Client: My target is a PB1 domain-containing protein from Panagrolaimidae, possibly just one domain of it: MDDSLVPSDAVHIKWHHNGSHWHRFSFPADGLDYTCFVDFLKSVEPDFNGQIYYVDDEGDQIRISSTASIDELIRIAFSMQLKVVYLHSGDESTA

My starting minibinder is: MKELLREAYRILRELYEKSGDERRYRTYRNILEEIEEEGSPHMEAQIRFNIAAMRKVIAKIEQ

Computed backbone of the complex, before any changes:
Amino acid sequence: MDDSLVPSDAVHIKWHHNGSHWHRFSFPADGLDYTCFVDFLKSVEPDFNGQIYYVDDEGDQIRISSTASIDELIRIAFSMQLKVVYLHSGDESTA
Amino acid sequence: MKELLREAYRILRELYEKSGDERRYRTYRNILEEIEEEGSPHMEAQIRFNIAAMRKVIAKIEQ
């Protein structure tokens, strides 16, 4: 009943896969499930291995490994009024 | 693909009827419209993902 704490707006994601492939998607903020999300990304990039991360406001790479991780990212995105959420996956080779 | 979109909009209507949540309805509607207008090669996957998301919300409401 008290779902007012969960945003109902869309989340705009820009996904950088293997350092060379960029994808942009809009997703509902209140329907994201880790398994469904991973399955979707695999349908877009078949070599996707399930490892996703974002870079937080301190510059740290934060792994997304569960629905709870996704929920936290969404909360952070809305609190910081981010227009686009950047996700990375695949080869984490840091140059 | 037209059939999948019809299913998505049917489920969206069900979600609105069961929740009364106009903001959530507009959010999903706008996403589906963007998918349809963009015509991405990933359109089917995007629509299926949104259908699954809406079904989860409906199931949560029915609990």

What is the site like?

Consultant: The target offers a hydrophobic patch around Phe25, Phe27, Pro28 and Phe40, bordered by loops carrying Asp9, Asp30 and Asp33. The binder meets it with its second and third helices. All structures and binding outcomes here are predictions, with no measurements behind them.

Client: Does changing binder Arg23 to Tyr and Phe49 to Leu strengthen its hold?

Consultant: No, predicted binding gets weaker, so the starting design remains the current lead. Arg23 forms a salt bridge with target Asp9, and Phe49 nestles among target Phe27, Leu32, Cys36, Phe37 and Phe40. The variant has no reliable pose, but the smaller leucine may fill that pocket less well.

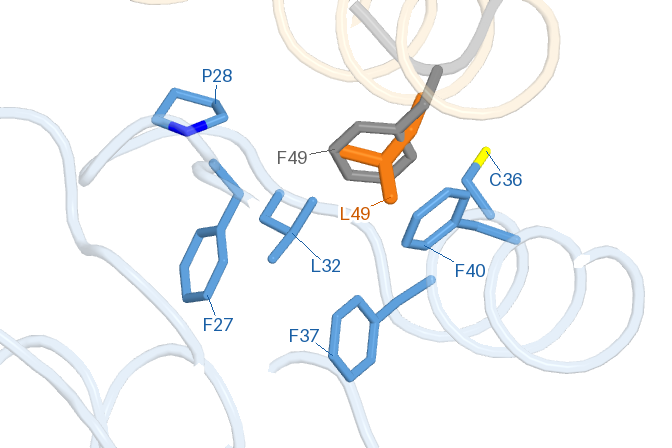
Binder Phe49 to Leu near target Phe27, Leu32 and Phe40, with the old side chain gray, the new one orange and target residues blue. Each close-up shows one of several predicted models, with close polar atoms joined by dashes; the description keeps to bonds found in a majority of the models.

Client: Is the variant with His42 to Met and Val57 to Lys worth synthesizing for tighter binding?

Consultant: Likely yes, by prediction, and it becomes the current lead. Both positions are on the third helix. Met42 keeps histidine's contact with target Val44 and also reaches Phe25. Val57 only grazes target Asp30, whereas Lys57 lies against it and hydrogen-bonds to its backbone. Either could explain the gain.

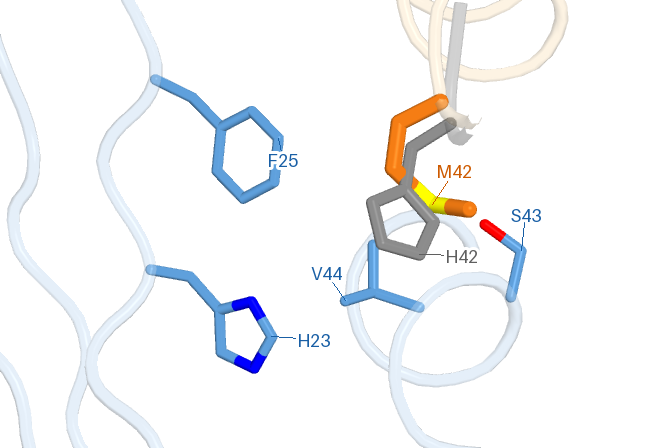
Binder His42 to Met near target His23, Phe25 and Val44.

Client: How would Asp21 to Leu with Thr27 to Val change the interaction?

Consultant: It should strengthen it, making this the current lead. Binder position 21, in a loop, makes no lasting target contact either way. On the second helix, Val27 gives up threonine's hydrogen bond to the target Ser8 backbone, stays against Asp9 and Ala10, and adds Pro28. Nonpolar packing may suit this spot, though the loop substitution could also contribute.

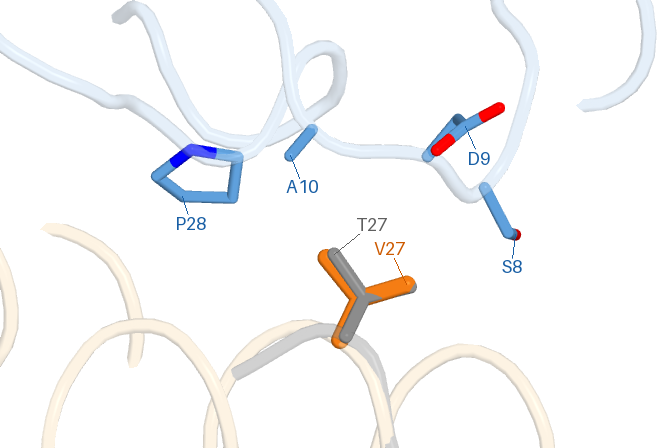
Binder Thr27 to Val near target Ser8, Asp9, Ala10 and Pro28.

Client: What are Arg23 to Lys and Ile31 to Thr likely to do to binding?

Consultant: Diminish it sharply, in the predictions, so neither is kept. In the current lead, Arg23 engages target Ser8 and Asp9, and Ile31 covers target Phe27 and Pro28. No dependable pose emerges. Since lysine keeps the charge, I suspect the smaller, more polar threonine on that hydrophobic surface.

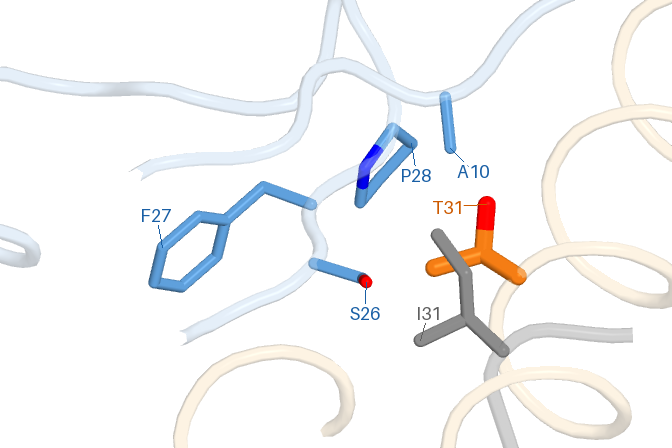
Binder Ile31 to Thr near target Ala10, Phe27 and Pro28.

Client: What's the effect of Ala45 to Arg with Lys57 to Arg?

Consultant: Negative, and strongly so as modelled; the current lead stands. Ala45 rests on target Phe40, and Lys57 bonds to the target Asp30 backbone. The variant's placement is uncertain, but a long, charged side chain may not fit where alanine sits.

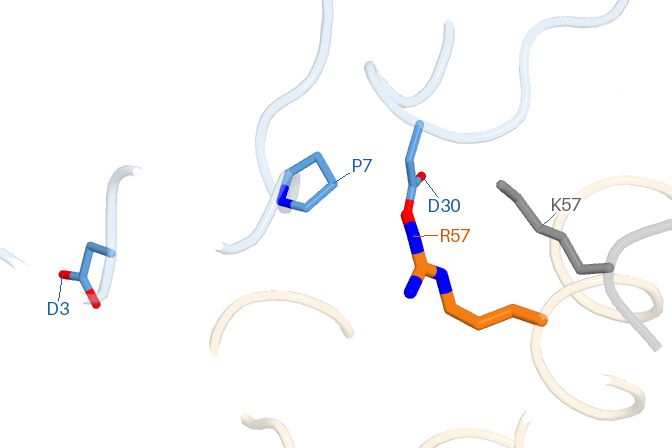
Binder Lys57 to Arg near target Asp3, Pro7 and Asp30.

Client: Does Ala52 to Tyr with Lys56 to Leu tighten the grip?

Consultant: No, predicted binding gets much weaker, and both are dropped. Ala52 just brushes target Cys36, while Lys56 touches it and forms a salt bridge with target Asp33. Leucine cannot pair charges, and tyrosine may crowd the site, though there is no trustworthy pose to confirm either cause.

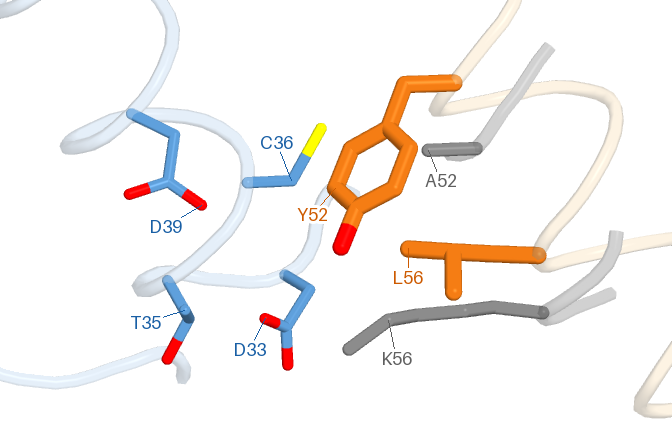
Binder Lys56 to Leu and Ala52 to Tyr near target Asp33 and Cys36.

Client: Is Val27 to Gln with Tyr28 to Asn worth making?

Consultant: No, it probably binds far worse, so the current lead stays. Both original residues lean on target Pro28, and Tyr28 also hydrogen-bonds to target Asp30. The variant finds no convincing pose. Polar amides plausibly cover the proline poorly, and asparagine lacks tyrosine's reach.

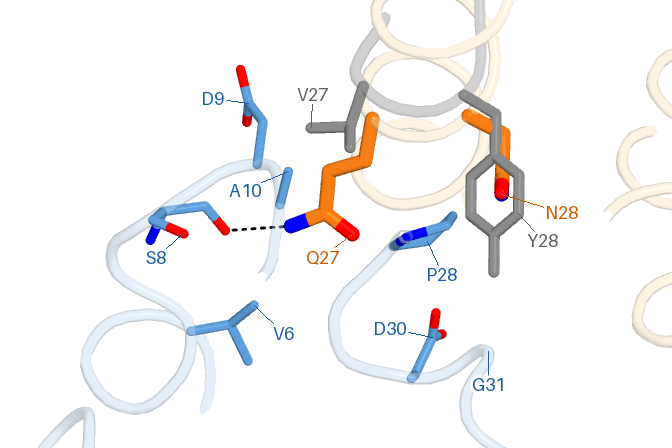
Binder Val27 to Gln and Tyr28 to Asn near target Asp9, Pro28 and Asp30.

Client: How would Gln46 to Glu with Asn50 to Met affect the interaction?

Consultant: It is expected to strengthen it, and this becomes the current lead. Glu46 keeps glutamine's contact with target Phe40 and trades Phe25 for Phe27. Met50 settles on target Pro28, which asparagine hardly reaches. Binder Val27 leaves that proline, while Tyr28 packs against target Asp30. Methionine's nonpolar reach is a plausible cause, but the substitutions arrive together.

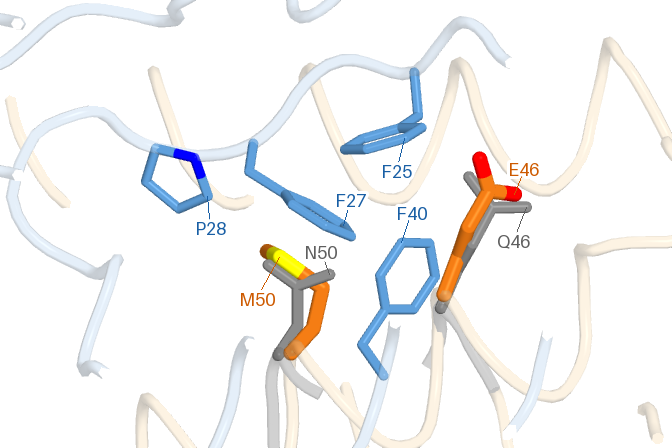
Binder Gln46 to Glu and Asn50 to Met near target Phe25, Phe27, Pro28 and Phe40.

Client: What's Glu46 to Arg with Lys56 to Arg likely to do?

Consultant: Likely diminish binding, so neither carries forward. Arg46 shifts from target Phe27 to Phe25 and hydrogen-bonds to the Ser26 backbone. Arg56 bonds to the target Gly31 backbone but loses lysine's Asp33 salt bridge and Cys36 contact. The new bonds apparently don't repay the losses.

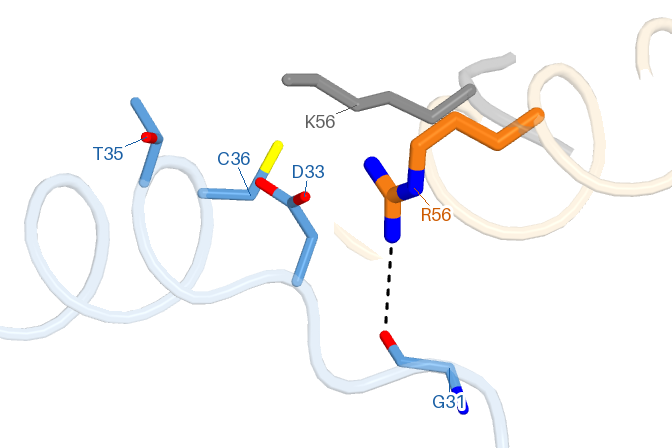
Binder Lys56 to Arg near target Gly31, Asp33 and Cys36.

Client: And the effect of Glu34 to Pro with Lys60 to Arg?

Consultant: Negative, by a large predicted margin, leaving the current lead in place. The original residues only skim target Ser26 and Asp2, respectively, and neither replacement makes steady contact. Proline may distort the second helix, which could explain binder Tyr28 losing its packing on target Asp30, and binder Glu46 leaving Phe40.

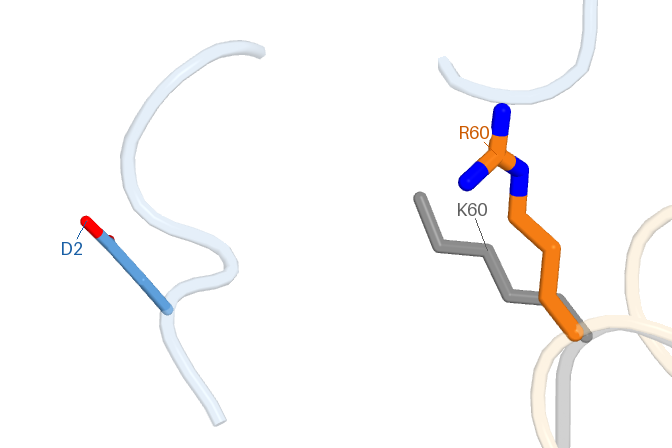
Binder Lys60 to Arg near target Asp2.

Client: Does Tyr28 to Asp with Ile31 to Ala strengthen binding?

Consultant: No, computed binding is far weaker, and both are discarded. Tyr28 spans target Pro28 and Asp30, while Ile31 covers target Ala10, Phe27 and Pro28. No credible pose remains. Both replacements remove packing surface, and the aspartate may repel target Asp30.

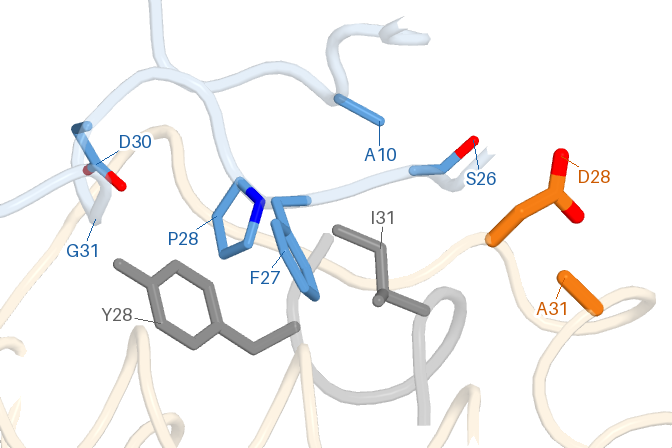
Binder Tyr28 to Asp and Ile31 to Ala, overlaid on the current lead's pose near target Phe27, Pro28 and Asp30.

Client: Is Tyr9 to Trp with Arg23 to Glu worth synthesizing?

Consultant: Probably not; predicted binding looks about unchanged, so the current lead stays. Binder position 9, on the first helix, has no lasting target contact with either residue. Glu23 loses arginine's salt bridge to target Asp9 and its hydrogen bond to the Ser8 backbone, suggesting those bonds contribute little.

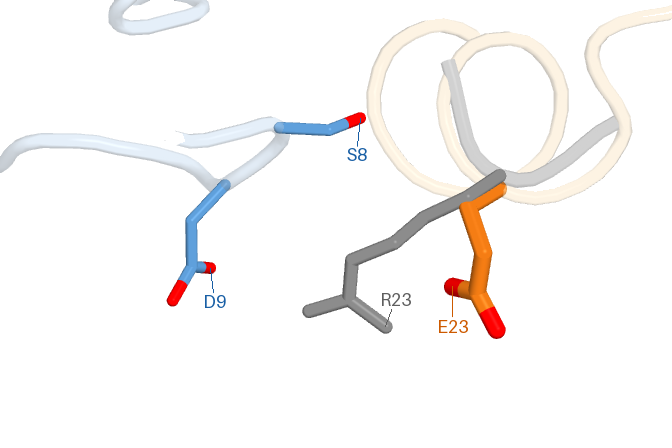
Binder Arg23 to Glu near target Ser8 and Asp9.

Client: How would Arg23 to Glu with Val27 to Ile change things?

Consultant: It likely wouldn't change binding much, and neither is adopted. Glu23 rests on target Ser8 without arginine's bonds. Ile27 keeps valine's contact with target Asp9 but loses Ala10. The salt bridge again looks dispensable, which shifts suspicion toward the accompanying substitutions in the earlier Arg23 variants.

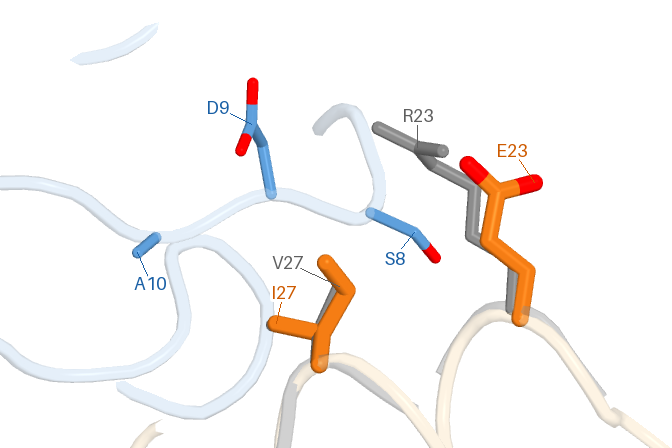
Binder Val27 to Ile and Arg23 to Glu near target Ser8, Asp9 and Ala10.

Client: What's Arg24 to Met with Ile31 to Glu likely to do?

Consultant: Likely diminish binding, so the current lead holds. Binder position 24 only grazes the target either way. Glu31 gains a hydrogen bond to target Ser26 and still touches Phe27 and Pro28, but loses Ala10. Placing a charge on that hydrophobic surface may cost more than the bond returns.

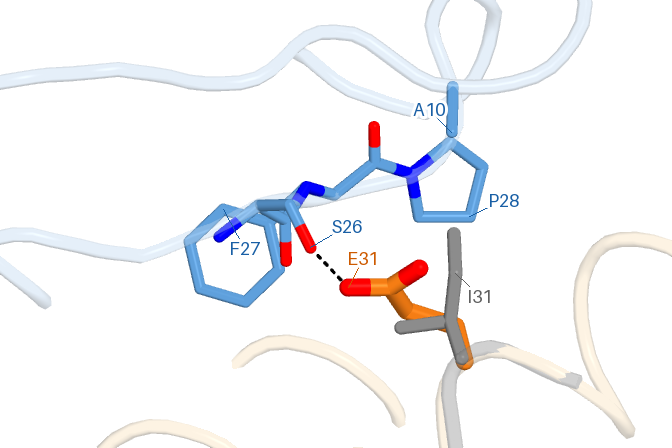
Binder Ile31 to Glu near target Ala10, Ser26, Phe27 and Pro28.

Client: What about Arg24 to His with Ala45 to Pro?

Consultant: Negative, heavily so in the model, and neither is retained. His24 gains a hydrogen bond to target Asp30, and Pro45 adds target Ser43 to alanine's Phe40 contact. However, binder Tyr28 and Lys57 stop packing on Asp30. Proline may strain the third helix, though the contacts alone don't explain so large a drop.

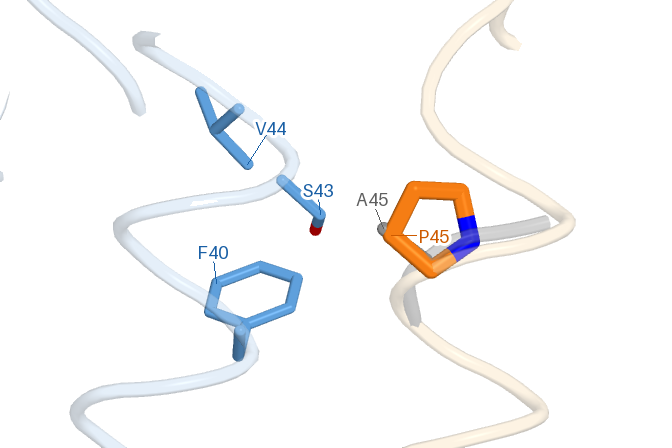
Binder Ala45 to Pro near target Phe40, Ser43 and Val44.

Client: Does Phe49 to Leu with Ala52 to His strengthen the hold?

Consultant: No, predicted binding gets much weaker, and the current lead is unchanged. Leu49 stays in the pocket but no longer reaches target Leu32. His52 presses on target Cys36, which alanine only brushes, and binder Lys56 loses its packing on target Asp33. An underfilled pocket and crowding beside it could both contribute.

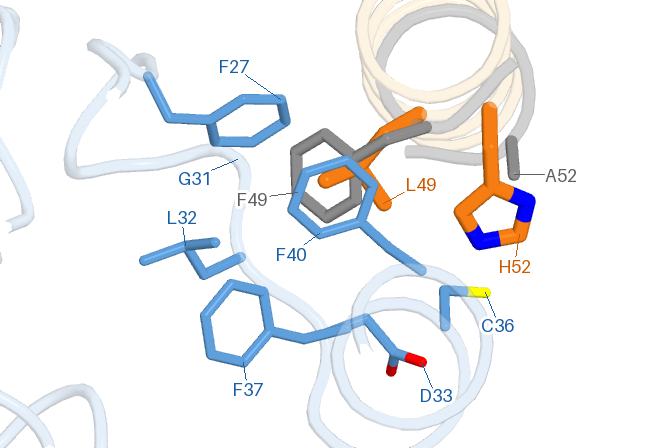
Binder Phe49 to Leu and Ala52 to His near target Phe27, Leu32, Cys36 and Phe40.

Client: Which design is best overall?

Consultant: The one carrying Asp21 to Leu, Thr27 to Val, His42 to Met, Gln46 to Glu, Asn50 to Met and Val57 to Lys. It has a confidently modelled interface and is predicted to bind far better than the start: MKELLREAYRILRELYEKSGLERRYRVYRNILEEIEEEGSPMMEAEIRFMIAAMRKKIAKIEQ

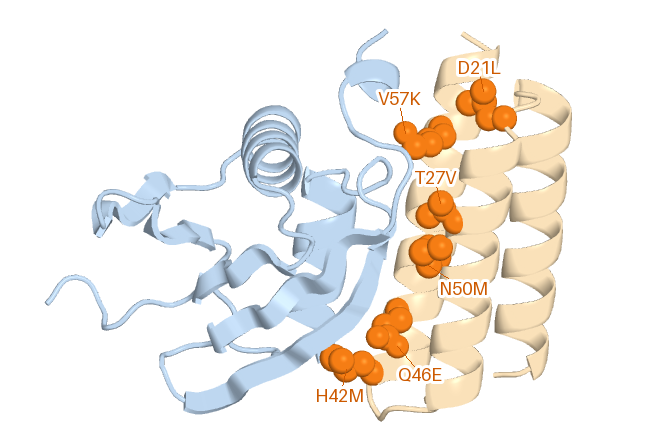
The final complex, with the target pale blue, the binder pale orange and side chains that differ from the start as orange spheres.

Client: What does this target want from a binder?

Consultant: The predictions favor a hydrophobic center: a large aromatic at binder position 49 filling the pocket, Ile31 over target Phe27 and Pro28, and small residues at 45 and 52. Around it, they favor Val27 by target Ala10, Met42 by Phe25 and Val44, Glu46 by Phe40, and Met50 on Pro28. At the acidic rim, binder Tyr28 and Lys57 engage target Asp30, Lys57 also pairs with Asp3, and Lys56 pairs with Asp33. Arg23 appears replaceable.

Because the substitutions come in pairs, each assignment is an inference. Still, the predictions argue against shrinking binder residues 28, 31 or 49, making 31 polar, adding bulk at 45 or 52, replacing Lys56, or putting proline in either contacting helix.